Substitutions in a minibinder against a plasmid stabilization protein

A helical lysine, offering both a charged tip and a long hydrocarbon stem, was the most distinctive residue of the site on this target, a plasmid stabilization protein from the Patescibacteria group. All structures and binding changes described here were computed by a model, and none was measured.

Target sequence: MKIVFSQEAERVFLKLAAPIQKKVKKQFLLLDQDFFYPSLYTKKMSGIPNEWEIRIDRHYRASFRKEGDEITIDSLGPHDTGLGKK

Starting minibinder, 86 residues: MSEGERVVEEVYEVLRRYGAIYDPETNEFEFRDYLFLIDYDVDDDGFISYLITARKRSTNDAEFMYIVFNSDDVPEVVEEAIRRVQ

This is the structural model for those sequences.
Amino acid sequence: MKIVFSQEAERVFLKLAAPIQKKVKKQFLLLDQDFFYPSLYTKKMSGIPNEWEIRIDRHYRASFRKEGDEITIDSLGPHDTGLGKK
Amino acid sequence: MSEGERVVEEVYEVLRRYGAIYDPETNEFEFRDYLFLIDYDVDDDGFISYLITARKRSTNDAEFMYIVFNSDDVPEVVEEAIRRVQ
Repeated sequence: MKIVFSQEAERVFLKLAAPIQKKVKKQFLLLDQDFFYPSLYTKKMSGIPNEWEIRIDRHYRASFRKEGDEITIDSLGPHDTGLGKK
Repeated sequence: MSEGERVVEEVYEVLRRYGAIYDPETNEFEFRDYLFLIDYDVDDDGFISYLITARKRSTNDAEFMYIVFNSDDVPEVVEEAIRRVQ
């Protein structure tokens, strides 16, 4: 399985504090080994074909597209901000 | 020599075969309108990860970044990165 960061996701990742970067890498390792590994909480996004989300930790999520054996990371960031939650 | 060093040397050989030009001052490979940086990190558990980063030379904008966790996969991912920019 190939994991590639989109331009935006790469920029976010490189600016994350080192402890958070480590958590991201750890979850991506699990994703590479087992797409549905329990601690990932892998979820398919409604309304967007082939878009998925996994949990990095209590606060951070990653969204991605999966096409064949390639996973493109679309976003990294704090949990769902679509509700305007602070 | 370390596993990370061995893999990086294999990557250098792949890039050289495609005609990429190494810049020792920046530790980057120039291929067409792109600059490639290959790096690795070993965490405190001994776990290794490789980052293969490409940015556009003309704009210095990030284009993509692959993350790879299995050393045996790195040369194949580098070739995929090269195909992506050809």

That lysine, target K25, formed a salt bridge with binder D41 and a hydrogen bond with binder S49. The binder's fifth strand paired with a target strand, M65 and I67 making backbone hydrogen bonds to target F5 and I3, respectively. Binder F47 and F69 rested against target L29. Each step was compared with the parent sequence, the best design up to then, and its substitutions were carried forward only if they improved on it.

Step 1, S49→Q/E63→H/F64→W, was predicted to be strongly deleterious. On the binder's fifth strand, H63 gained a hydrogen bond to target E10, while W64 remained peripheral. On the fourth, the longer glutamine lost serine's hydrogen bond to target K25, and binder I67 also lost its packing against target I3. These losses may have outweighed the new bond.

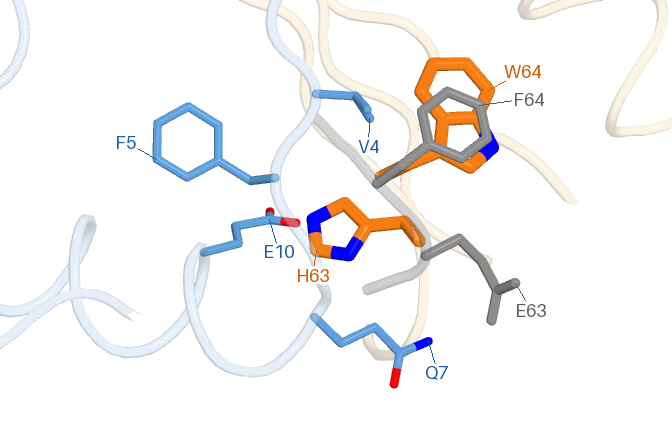
E63→H and F64→W near target V4, F5, Q7 and E10, with old side chains gray, new ones orange and target residues blue. The close-ups each come from a single predicted structure, whose polar contacts are dashed; the discussion ignores those that don't recur across predictions.

In step 2, D45→Q/T53→H/E76→Q, computed binding fell sharply. Binder Q45 and H53 turned glancing contacts into hydrogen bonds with target K26 and E10, while Q76 lost a faint contact with target K2. The salt bridge from binder D44 to target K22 disappeared. Removing acids near target lysines may have been costly, although no substitution was tested alone.

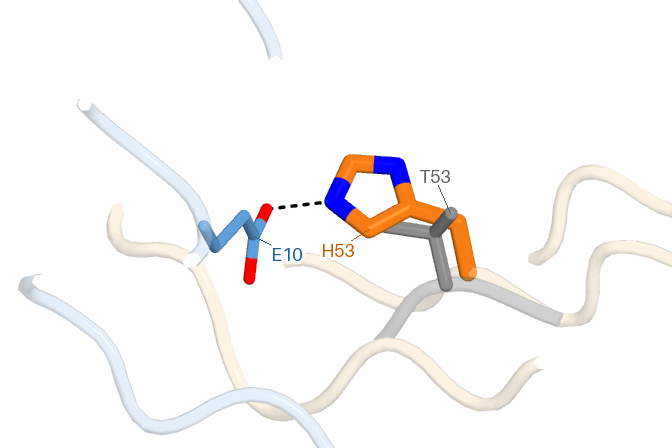
T53→H beside target E10.

Step 3, V7→T/T53→K/V77→I, was predicted to bind better. In the binder's second helix, I77 reached target K2, which the shorter valine had not steadily contacted. Binder K53 only grazed target E10 and L14, and T7 stayed off the interface. Binder M65 and Y66 gained packing against target L14 and K2, respectively, so closer nonpolar contact plausibly helped. All three substitutions entered the parent sequence.

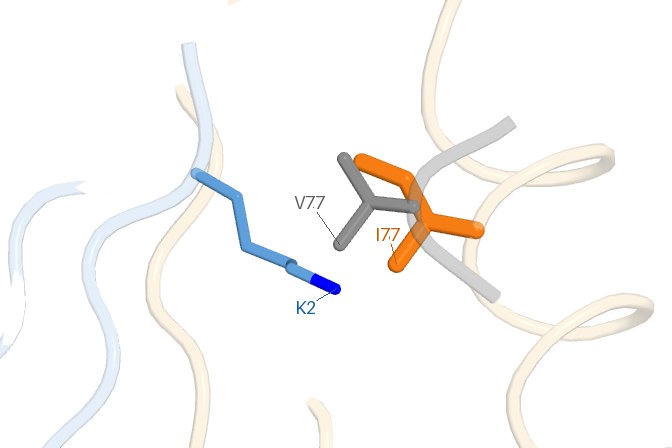
V77→I beside target K2.

Step 4, F47→L/I67→S/F69→I, made the design far less likely to bind, by the model. In the parent sequence, these binder residues had covered a largely hydrophobic surface including target I3, F5, F28 and L29. The variant could not be placed reliably, so its contacts were unknown. Shrinking all three side chains, and making one polar, probably left too little to cover that surface.

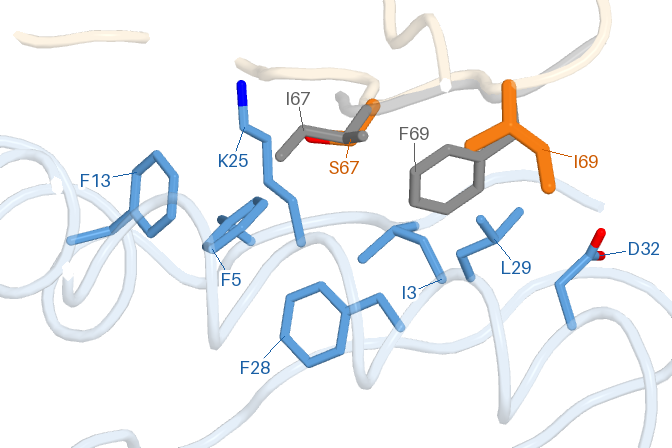
I67→S and F69→I, superimposed on the earlier design's pose, with target I3, F5, F13, K25, F28, L29 and D32.

With D45→E/F64→L in step 5, computed binding went down steeply. Binder E45 kept the salt bridge to target K26 that loop residue D45 made in the parent sequence. Binder L64 lost a marginal contact with target E10, and M65 came away from target L14. These small differences did not readily explain so large a drop.

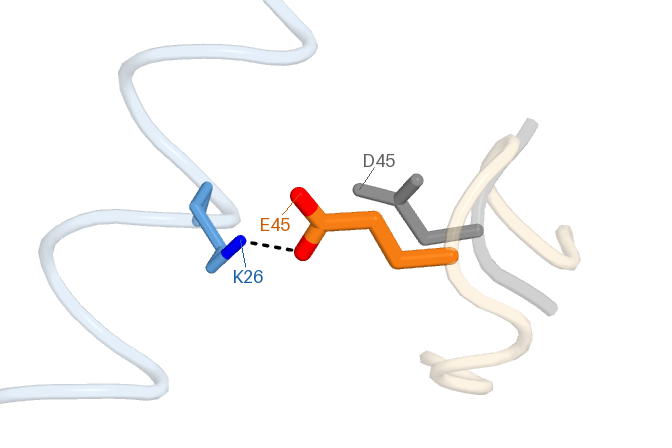
D45→E beside target K26.

Step 6, F69→S/N70→D/D73→E, was predicted to be neutral. Binder loop position 69 gave up packing against target I3, F28, L29 and D32, but the serine hydrogen-bonded to the backbone of target M1. Binder D70 only brushed M1, and E73 sat near the like-charged target D69. The new backbone pairing may have offset the lost packing, and the parent sequence was retained.

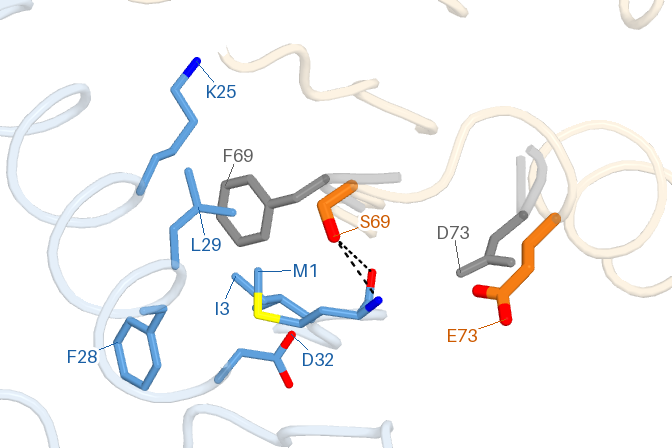
F69→S and D73→E with target M1, I3, K25, F28, L29 and D32.

Step 7, A62→S/N70→K, was predicted to be beneficial. Binder loop residue A62 had made a backbone hydrogen bond to target Q7, whereas serine, with its added hydroxyl, bonded to target E10. Binder K53 now formed a salt bridge with that same glutamate, while position 70 still had no lasting contact. Better pairing of the carboxylate was a likely reason, though the added positive charge could have contributed. Both substitutions were carried forward.

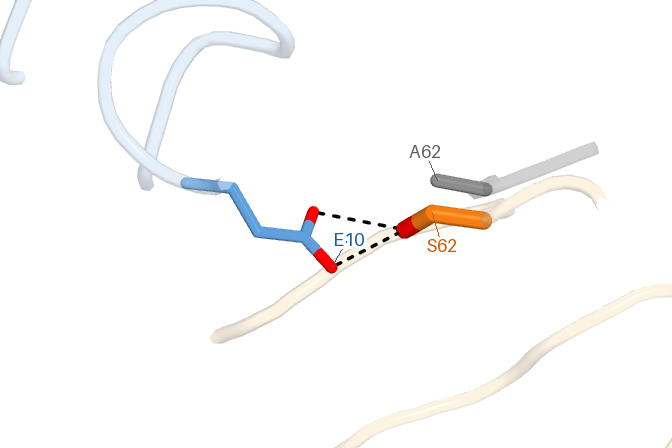
A62→S beside target E10.

In step 8, D45→T/F47→Y/V68→A was predicted to bind worse. Binder Y47 still lay against target L29, but T45 lost the salt bridge to target K26, and A68 lost light contacts with target M1 and K2. The bonds from binder D41 and S49 to target K25, and from binder K53 to target E10, also vanished, suggesting a weakened polar network.

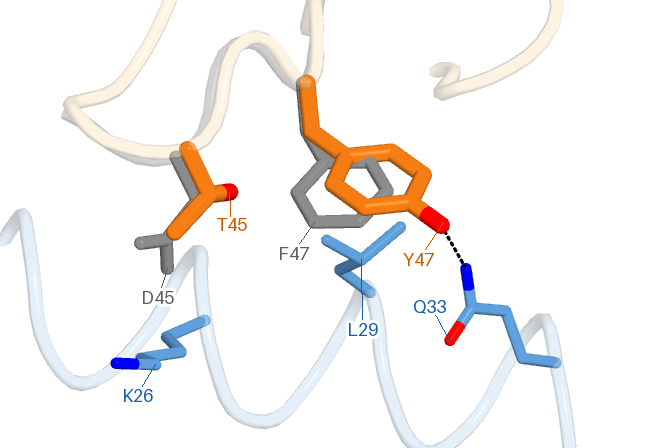
F47→Y and D45→T with target K26, L29 and Q33.

Step 9, D45→N/F47→Y/M65→I, sent computed binding far down. The model found no dependable arrangement for the complex. Binder M65 had reached across target F5, E10, F13 and L14, which a shorter, branched isoleucine might not manage. Asparagine also removed the charge facing target K26, so the blame could not be assigned to one position.

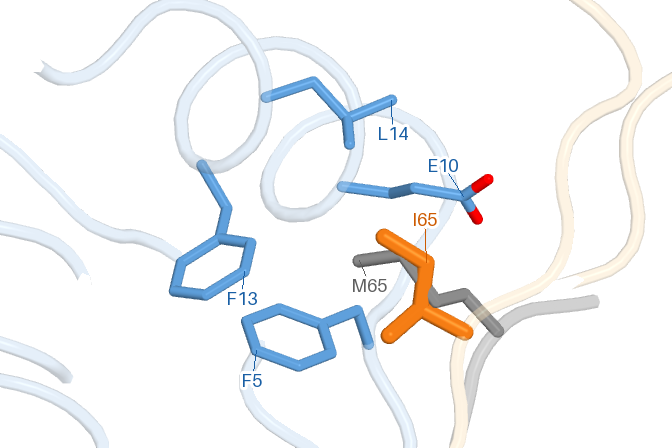
M65→I with target F5, E10, F13 and L14.

Step 10, S49→T/V78→A, was predicted to bind much worse. Despite keeping a hydroxyl, binder T49 lost the hydrogen bond to target K25, and binder I67 lost its packing against the same lysine. Threonine's extra methyl may have disturbed the fit there. Binder position 78 had no steady target contact either way.

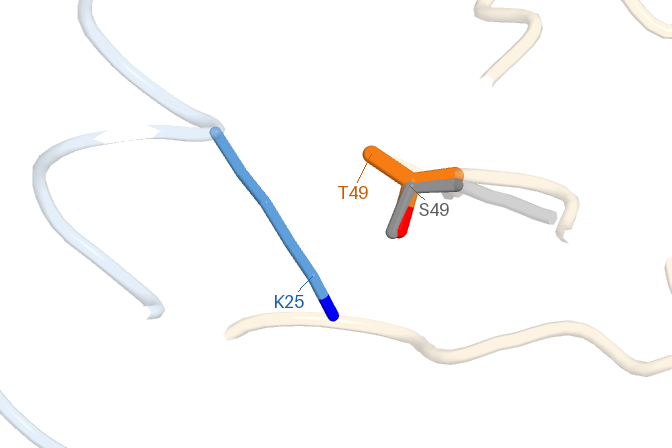
S49→T beside target K25.

In step 11, K70→R/V78→A left computed binding about unchanged. Unlike the lysine, binder R70 formed a salt bridge with target D32, but binder I67 and F69 lost packing against target I3 and M1, respectively. Neither substitution was kept. Since V78→A appeared tolerable here, S49→T was the likelier cause of the previous decline.

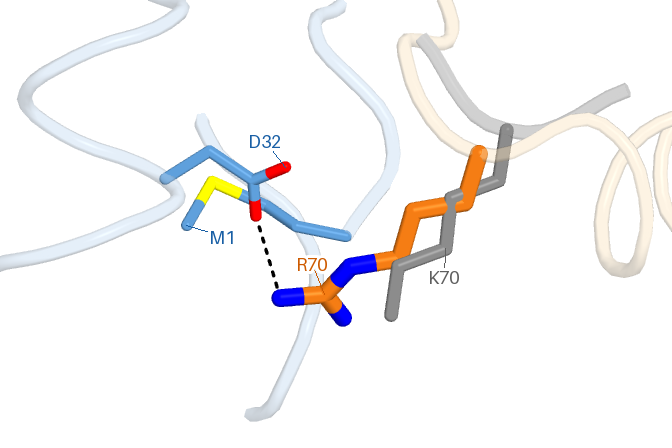
K70→R with target M1 and D32.

Step 12, V11→A/S49→T/I67→L, was predicted to be highly deleterious. Binder T49 touched target K25 but again made no hydrogen bond. Binder L67 preserved the strand pairing, yet lacked isoleucine's contacts with target F13 and K25. A poorer fit around the lysine was again plausible, although A11, off the interface in the binder's first helix, might have affected the fold.

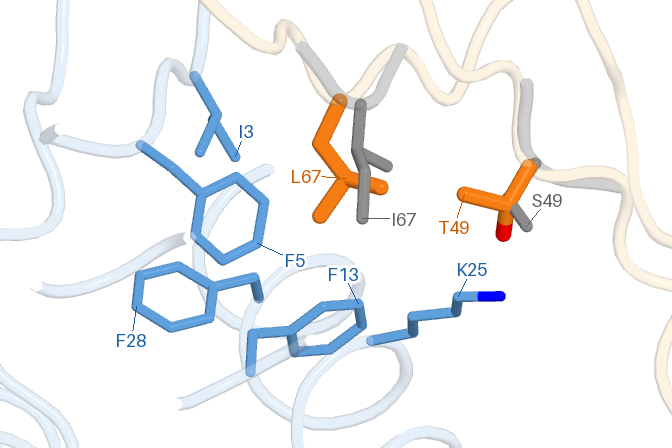
I67→L and S49→T with target I3, F5, F13, K25 and F28.

After F47→N/F69→V in step 13, the model judged the design less likely to bind. Binder N47 maintained contact with target L29. Binder V69 met target L29 and D32 but no longer reached M1, I3 or F28, and binder S49 lost its bond to target K25. Reduced hydrophobic coverage and that missing bond could each have mattered.

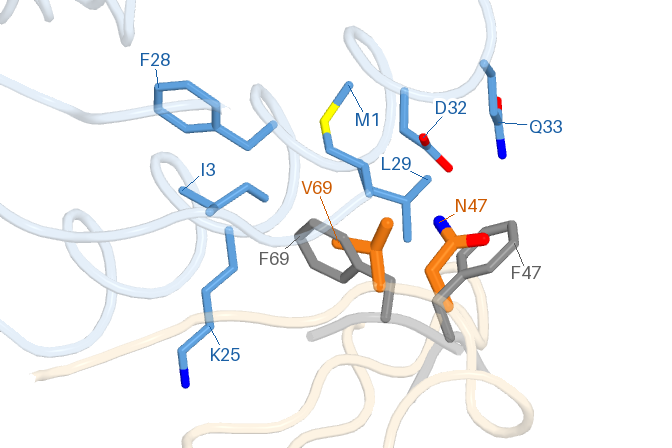
F69→V and F47→N with target M1, I3, K25, F28, L29, D32 and Q33.

Step 14, S62→N/M65→K/F69→K, was predicted to bind far worse. No trustworthy complex emerged from which to read new contacts. Binder S62 had bonded to target E10, while M65 and F69 had lain on mostly nonpolar patches. Burying lysines there would cost them their surrounding water, a probable source of the decline.

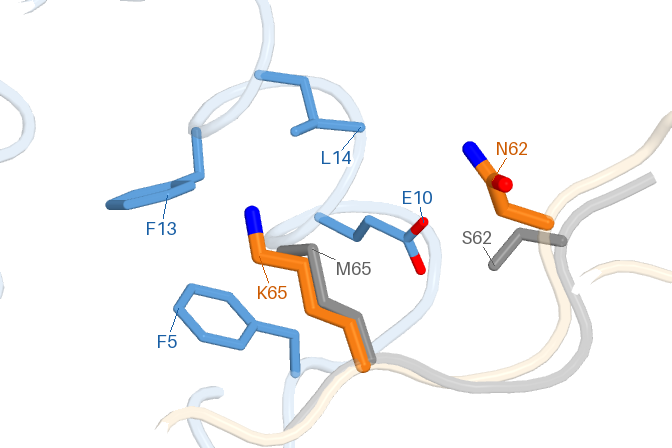
M65→K and S62→N, superimposed on the earlier design's pose, with target F5, E10, F13 and L14.

For step 15, F47→R/D73→I, the predicted effect was neutral. Binder R47 leaned on target L29 as phenylalanine had, presumably through its hydrocarbon stem. Binder I73 removed an acid close to target D69 but only skimmed target M1, which binder F69 no longer covered. The parent sequence stayed as it was.

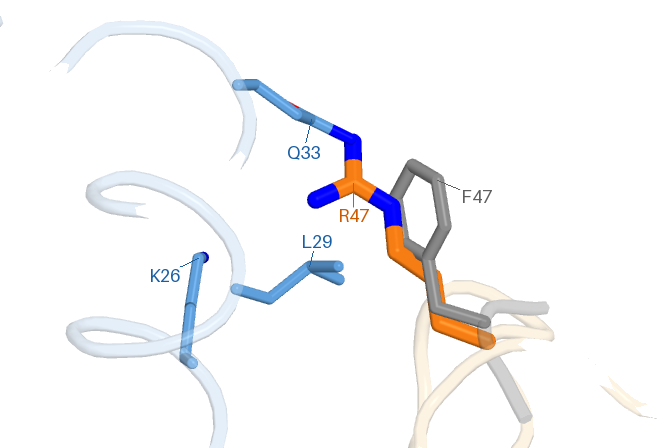
F47→R with target K26, L29 and Q33.

In step 16, D41→G/S62→D, computed binding dropped markedly. Glycine on the binder's third strand erased the salt bridge to target K25, and the bond from binder S49 went too. Binder D62 made a backbone hydrogen bond to target Q7, but replaced serine's bond to target E10 with a close approach of like charges. Either change could have been responsible.

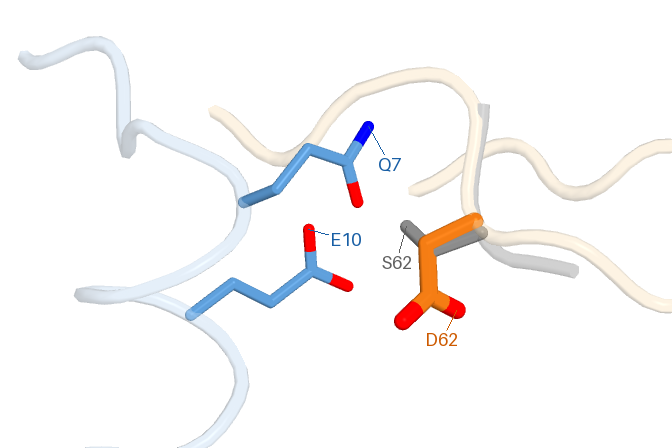
S62→D with target Q7 and E10.

The best design overall came from step 7. It carried V7→T/T53→K/A62→S/N70→K/V77→I and was predicted to bind far better than the start, with a confidently modelled interface.

Final sequence: MSEGERTVEEVYEVLRRYGAIYDPETNEFEFRDYLFLIDYDVDDDGFISYLIKARKRSTNDSEFMYIVFKSDDVPEIVEEAIRRVQ

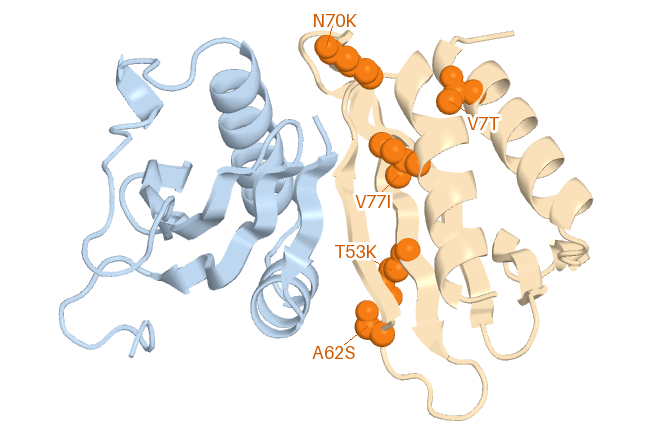
The whole final complex, with the target pale blue, the binder pale orange and side chains that differ from the start as orange spheres.

The predictions favored a binder strand paired with target I3 and F5, bearing methionine at 65 and isoleucine at 67 to cover the hydrophobic surface around target F5 and F13. Binder Y66 and I77 added packing against target K2, and binder F69 covered target F28 and L29, although a variant with backbone-bonded serine there held level. Binder position 47 contacted target L29 without needing an aromatic ring.

Around this core, the model preferred complementary polar side chains on the binder: aspartate at 41 and serine at 49 for target K25, aspartate at 45 for target K26, and lysine at 53 and serine at 62 for target E10. Although substitutions were always tested in groups, the predictions argued against enlarging binder S49, replacing D41 or D45, facing target E10 with an acid at 62, or putting small polar or charged residues at 65 and 67. An extra hydrogen bond or salt bridge did not ensure better computed binding when existing contacts were lost along with it.